# An antibody interface on a LytTR family regulator

An aspartate on a loop of the target sits where both chains of the starting antibody Fv converge, with the heavy chain (HC) meeting its side chain and the light chain (LC) its backbone. The target is a LytTR family transcriptional regulator from Filimonas effusa, possibly a single domain of it.

Target sequence: MSCFIFNRNKLIRIPMKDIVLIKAAGPFTNIYTVNGEKYPTNLTLKEFEEILGDKEFCRVHRSSIIALPRIQSIEARVVDLGDRQVAVSRTYYPLLLSKIDKFFKVKTKKKKK

Starting Fv: VH: QVQLQESGPGLVAPSQSLSITCTVSGFSLSDKFMNWVRQPPGKGLEWLGMISKGGSTTYNSALKSRLSISKDNSKSQVFLKMNSLHTDDTARYYCARRERGQSLYWGQGTTLTVSS VL: DIVLTQSPASLSASVGETVTITCRASGNIDDVLAWYQQKQGKSPQLLVYYADNLEDGVPSRFSGSGSGTQYSLKINSLQPDDFGSYYCQHYEDNTSTFGGGTKLEIK

Folding the sequences together gives this model.
Amino acid sequence: MSCFIFNRNKLIRIPMKDIVLIKAAGPFTNIYTVNGEKYPTNLTLKEFEEILGDKEFCRVHRSSIIALPRIQSIEARVVDLGDRQVAVSRTYYPLLLSKIDKFFKVKTKKKKK
Amino acid sequence: QVQLQESGPGLVAPSQSLSITCTVSGFSLSDKFMNWVRQPPGKGLEWLGMISKGGSTTYNSALKSRLSISKDNSKSQVFLKMNSLHTDDTARYYCARRERGQSLYWGQGTTLTVSS
Amino acid sequence: DIVLTQSPASLSASVGETVTITCRASGNIDDVLAWYQQKQGKSPQLLVYYADNLEDGVPSRFSGSGSGTQYSLKINSLQPDDFGSYYCQHYEDNTSTFGGGTKLEIK
């Protein structure tokens, strides 16, 4: 699946499988792809959520949506996306956990033994 | 066994360039993100930038035009380069390993003095 | 860019007292805030992450709290070993910023 963005009078094709992170940055919202490319857009994060849906993308922060297939690990509310580490707010963390398949029981916050 | 050690020139003249090396042991640079942080004498901490496990970099926006971070995984070394030095760049320079998004393991730091 | 403002810039307190240091963010940072301790002549050490999670090995007399734009570090029953400087830090994605610091002096 691909989407097109409008930039400098042309439509640029972005395969959805290549999207890693969508991040609000002042007046723009940037799409970051696997090759490190950044594509500014005039959409809001809310509009991206509506367009992309919630099957392969998840809001994790007031300023960030991540691609779920790009998650390499999660530790202490930090998502490793390869060349990026993105913090997950307390508000969004339960949502993120609900969207991943788990081969373990979710446990309480760790304490020192 | 995680150890980080910074080394640099100590004293540099204004307008010159700085090169500081962080040598690490006890882990592979291909597995971890690394931060650079500095601290001017008597002042607070200032984040300079980071290099990802894959080699991508992000810099403090105020210093971006003068900074370059790189690494050599085979030598277990991370490099900080800063051009066009000013006396205000006098500081102790730290490398730190990112853990859970935070700087958990720090080097001892190395002092840079920028003076004519 | 998020700016962190710490207060007070310095304070003095006696052993056994409880002190509170504050950090105000210029915008909502959703609990993505850490606290570091730096003893004189030493590298910083992580105390608290995500506003209220204590790093392993940190004494339980330290605690963090807050939400939105307002955060605090509380030190109960102050010990001689607690003097030094304290910094709050916010990171977002691959970027980071520190507060200006608070110097804690023990009487």

All structures and binding outcomes here are computed predictions, not measurements. Numbering is sequential along each chain, and binder residues carry HC or LC. Each design is made from, and compared with, the best so far, called the baseline.

## The light-chain rim and CDR-H3

The replacement LC D31→E scores level with the baseline and is not kept. The aspartate forms a salt bridge with target R90, and the longer glutamate reaches R77 as well. Exposed ion pairs compete with water, which may explain why the addition earns nothing.

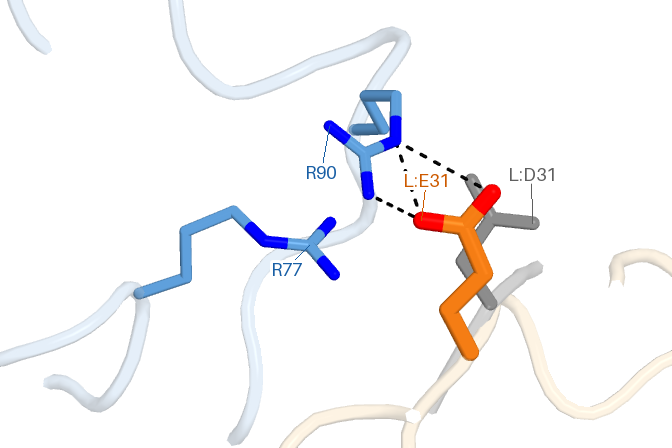
LC D31→E beside target R77 and R90, with the old side chain gray, the new one orange and target residues blue. These views use one predicted model apiece and draw its polar contacts as dashes; only those that persist from model to model count as bonds in the text.

Combining LC D52→F with LC Y91→R leaves predicted binding about the same. The phenylalanine gives up a salt bridge to target R90 and only grazes it, while the arginine trades packing against A87 for a hydrogen bond to the Q85 backbone. Gains and losses may cancel, and neither replacement is retained.

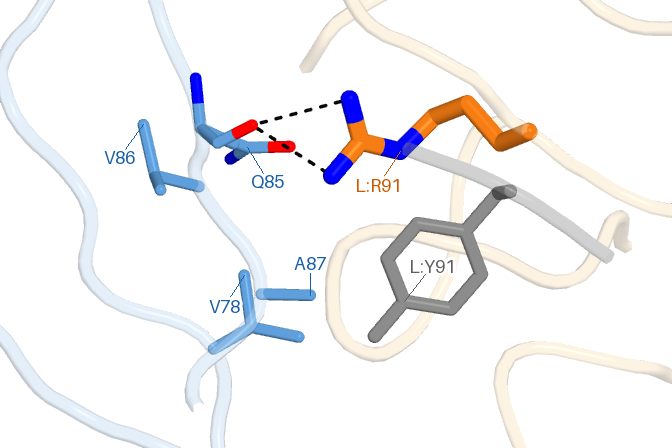
LC Y91→R with target V78, Q85, V86 and A87.

With HC R100→F, the design scores on a par with the baseline, which stands. Both side chains lie against target E75 and A76, and the ring adds V78. More hydrophobic contact from this position is apparently not enough to help.

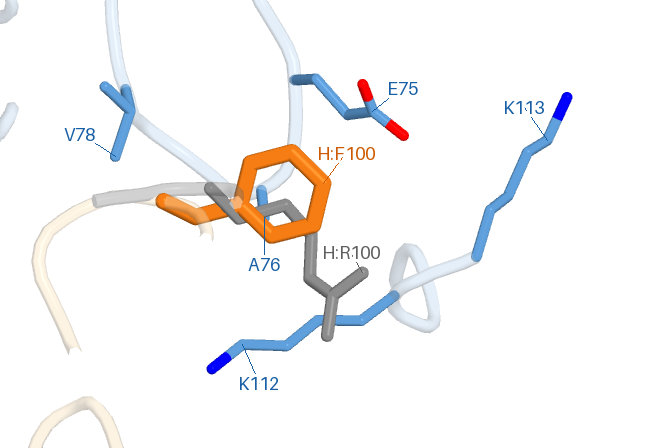
HC R100→F near target E75, A76 and V78.

LC N94→H makes no appreciable difference to predicted binding and is dropped. Histidine preserves the asparagine's packing against target R84 and its hydrogen bond to the D83 backbone, but loses the bond to the Q85 backbone. Either polar side chain seems acceptable.

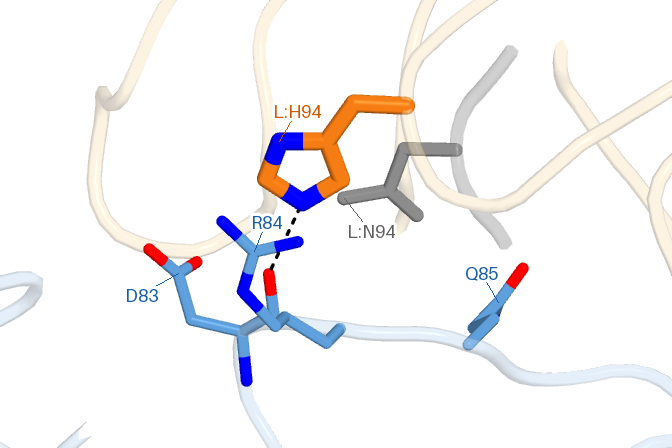
LC N94→H beside target D83, R84 and Q85.

## The D83 loop and the periphery

The design pairing HC F33→W with HC S52→L scores far below the baseline and is discarded. Originally the phenylalanine rests on target D83, R84 and Q85, and the serine hydrogen-bonds to D83, the loop aspartate. The new complex cannot be modelled reliably, so its contacts are unknown. Crowding by the larger side chains is plausible, but neither can be blamed individually.

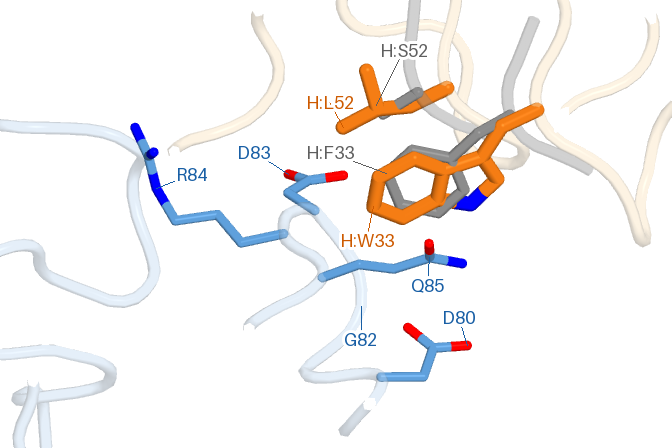
HC F33→W and HC S52→L with target D80 and G82 through Q85.

LC D56→Y scores much like the baseline and is set aside. Neither side chain has a stable contact with the target, so the change from acid to aromatic probably has little to act on.

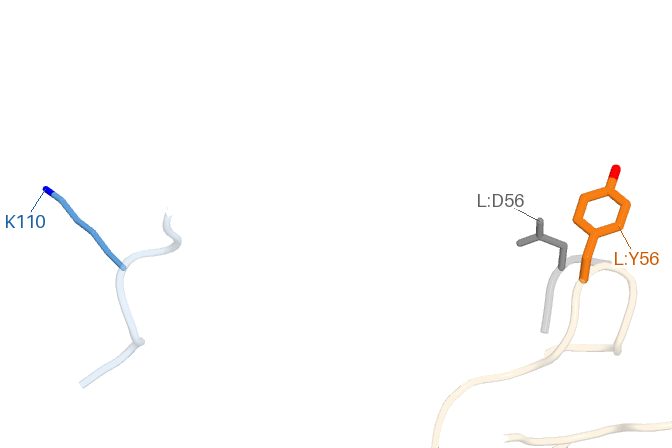
LC D56→Y with target K110.

HC Q102→L is predicted to bind better and becomes the baseline. Neither glutamine nor leucine steadily touches the target, so direct contacts do not explain the gain. Elsewhere, HC R100 reaches target V78, the HC G101 backbone bonds to Q85, and LC Y50 bonds to the V88 backbone. The leucine may change how CDR-H3 settles.

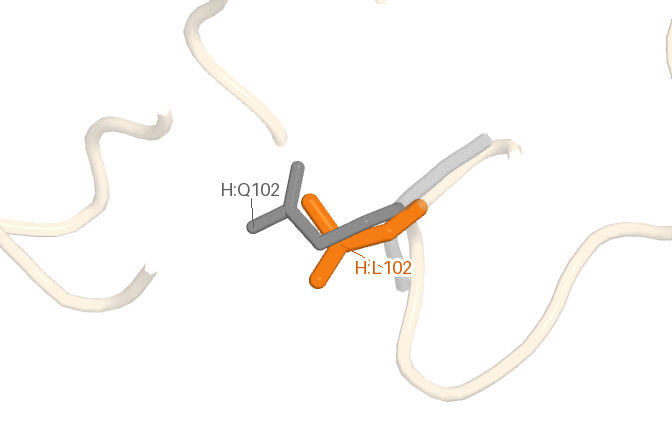
HC Q102→L, with no target residue near enough to draw.

## Charged edges and the strand surface

LC D30→Q scores below the baseline, so the aspartate stays. In the baseline it lies against target R62 and S89 and forms a salt bridge with R62. Glutamine keeps that packing, touches H61 and hydrogen-bonds to S89, but has no charge. The ion pair appears to be worth more than these neutral contacts.

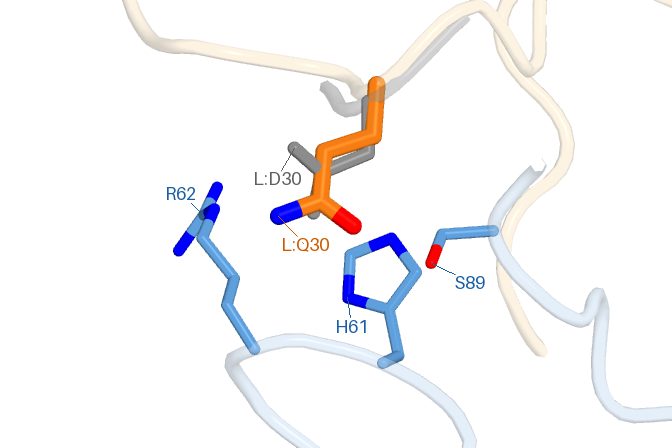
LC D30→Q among target H61, R62 and S89.

Together, HC R98→W and LC V32→W give a design predicted to bind far worse, and both are rejected. The HC tryptophan loses the arginine's hydrogen bond to target Q85 and finds no lasting contact. The LC tryptophan simply meets A87, as valine does. Either ring, or both, may be too bulky for its position.

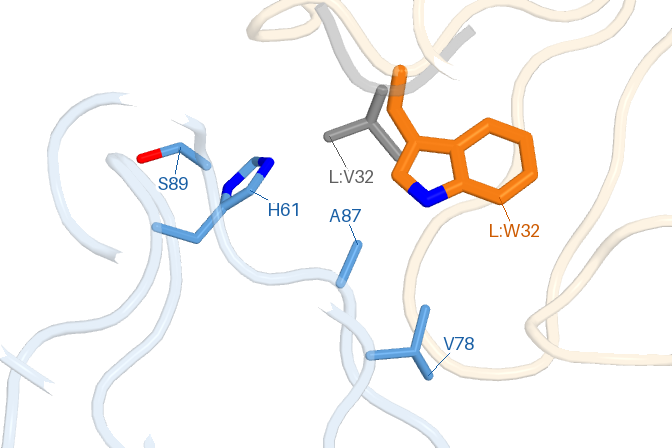
LC V32→W with target H61, V78, A87 and S89.

After HC K53→S, the design scores below the baseline and is abandoned. Lysine hydrogen-bonds to target Q72, pairs with the charge of D80 and lies against G82, whereas serine merely brushes G82. This position probably needs the lysine's reach and positive charge.

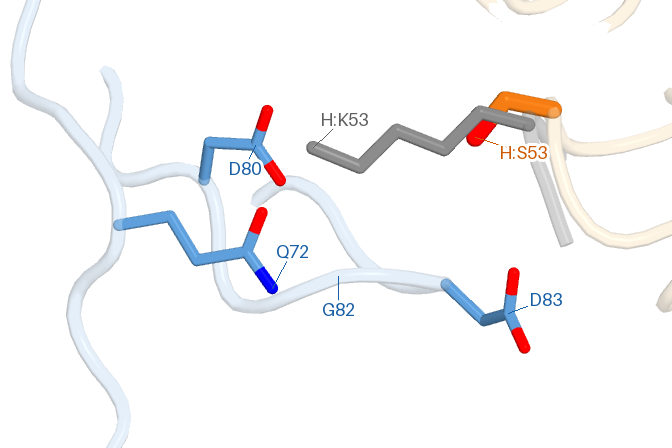
HC K53→S near target Q72, D80, G82 and D83.

HC S56→N with HC R100→Y is predicted to bind worse, leaving the baseline in place. Asparagine hydrogen-bonds to target D83, which the serine only touches in this baseline. Tyrosine maintains packing against E75 and V78 but exchanges the E75 salt bridge for a hydrogen bond. The bridge from LC D30 to target R62 also disappears. Lost charge pairing may be the cost, though the replacements' effects cannot be separated.

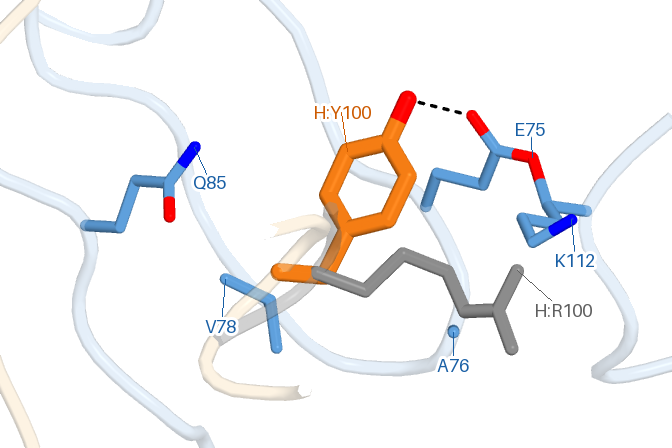
HC R100→Y with target E75, A76, V78 and Q85.

The LC Y91→N design scores below the baseline and is not kept. Tyrosine only skims target V78 and A87, and asparagine skims A87 alone, a small change for such an outcome. LC Y50 also loses its hold on target V88, suggesting that the ring at LC 91 helps position its neighbours.

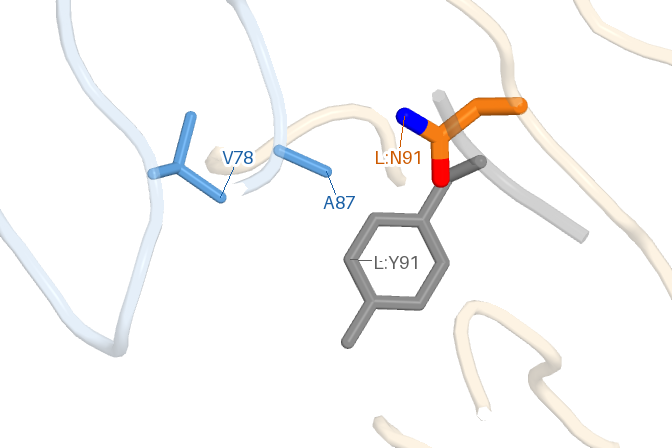
LC Y91→N beside target V78 and A87.

## The V78 patch and the D80–Q85 segment

HC G101→A combined with LC N53→E scores above the baseline, and both carry forward. Alanine lightly touches target A76 and V78, while the glycine's backbone bond to Q85 is lost. Glutamate forms a salt bridge with target R90, where asparagine has no stable contact. HC L102 now settles against target V78 and A87, and HC E99 no longer sits close to the like charge of target E75. Any of these changes could contribute, so neither replacement gets sole credit.

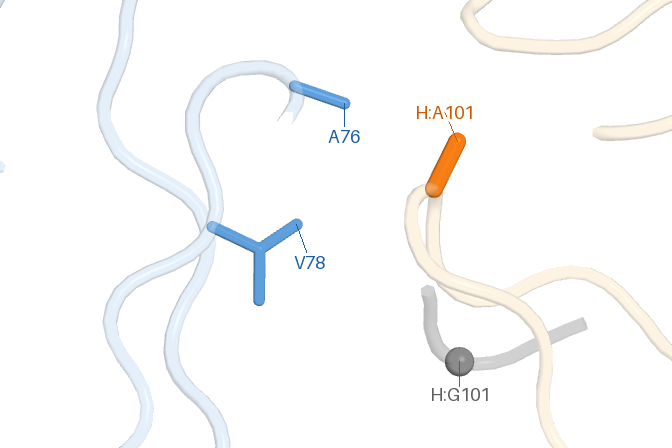
HC G101→A near target A76 and V78, with the old binder overlaid on the new pose.

A design with HC F33→Y and HC S56→A is predicted to bind better and takes over as baseline. Tyrosine retains the ring's packing along target D83, R84 and Q85, and adds hydrogen bonds to D80 and the backbones of G82 and R84. Alanine still touches D83 but gives up the serine's hydrogen bond. The tyrosine hydroxyl looks well suited to this polar loop, although its contribution is not isolated.

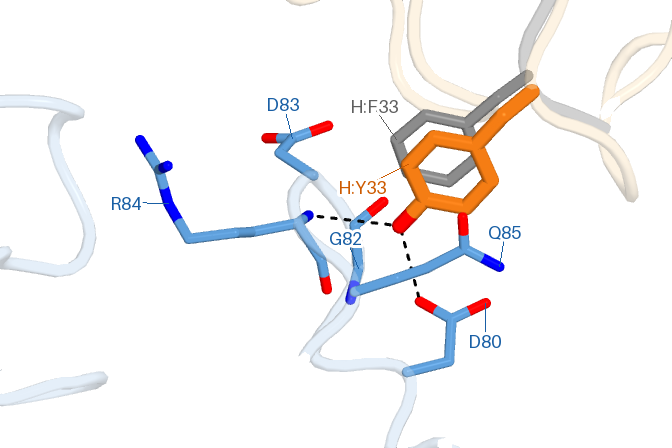
HC F33→Y with target D80, G82, D83, R84 and Q85.

HC L102→R scores far below the baseline, so leucine remains. Leucine by now nestles against target V78, Q85 and A87, and arginine keeps only V78. A charged group is probably costly on this largely nonpolar patch, consistent with leucine also scoring above glutamine.

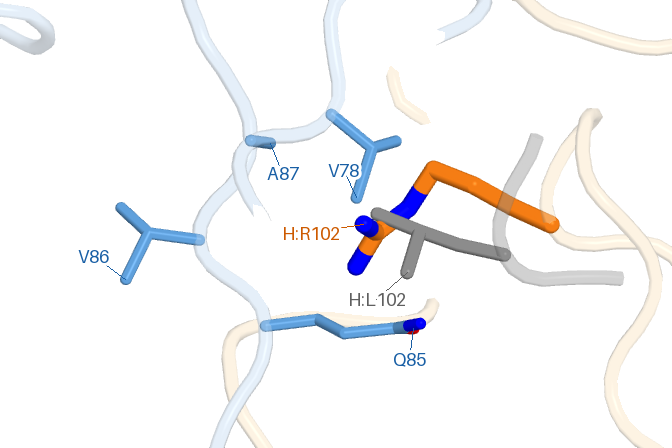
HC L102→R beside target V78, Q85, V86 and A87.

With HC Y33→N and HC L102→N, the design is predicted to bind far worse and is discarded. The tyrosine's network along the loop gives way to a hydrogen bond to target Q85, and HC N102 only grazes V78 and Q85. Small polar side chains seem unable to supply the lost packing, though each one's share is unknown.

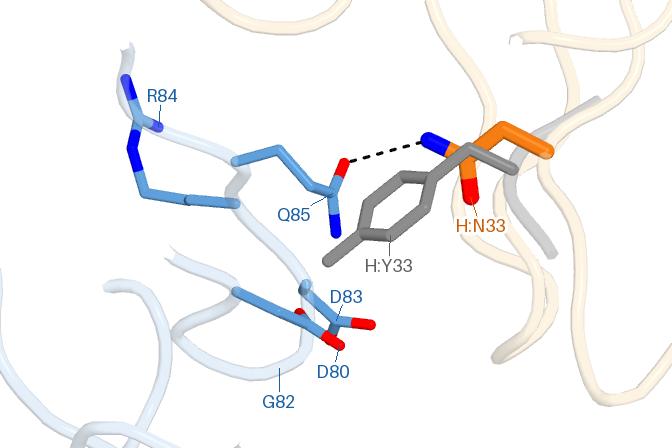
HC Y33→N with target D80 and G82 through Q85.

## The whole interface

The best design carries HC F33→Y, HC S56→A, HC G101→A, HC Q102→L and LC N53→E. It scores far above the starting Fv, and its interface is modelled with confidence.

Final Fv: VH: QVQLQESGPGLVAPSQSLSITCTVSGFSLSDKYMNWVRQPPGKGLEWLGMISKGGATTYNSALKSRLSISKDNSKSQVFLKMNSLHTDDTARYYCARRERALSLYWGQGTTLTVSS VL: DIVLTQSPASLSASVGETVTITCRASGNIDDVLAWYQQKQGKSPQLLVYYADELEDGVPSRFSGSGSGTQYSLKINSLQPDDFGSYYCQHYEDNTSTFGGGTKLEIK

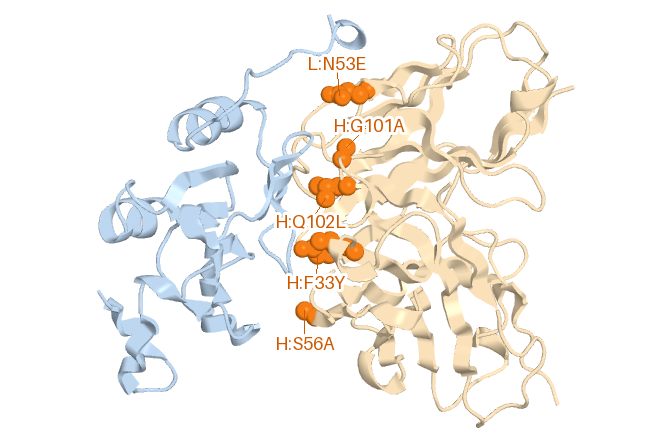
The final complex, with the target pale blue, the binder pale orange and side chains that differ from the start as orange spheres.

At the target's D83 loop, the predictions favor tyrosine at HC 33 for packing and hydrogen bonding, small neighbours at HC 52 and HC 56, and lysine at HC 53 to reach target D80 and Q72. Over target V78 and A87 they favor a nonpolar leucine at HC 102. LC 91 appears to need a large side chain, since tyrosine outperforms asparagine and arginine is tolerated in a paired design.

Around the rim, the favored design sets LC acids against target bases: LC D30 with R62, LC D31 and LC D52 with R90, LC E92 with K23, and LC D93 with R84. The R62 pairing has the clearest support. Extra salt bridges do not always help, and the one from LC E53 is not among the final model's steady contacts.

The predictions argue against neutralizing LC D30 or HC K53, placing charged or polar residues at HC 102, and adding bulk jointly at HC 33 and HC 52 or at HC 98 and LC 32.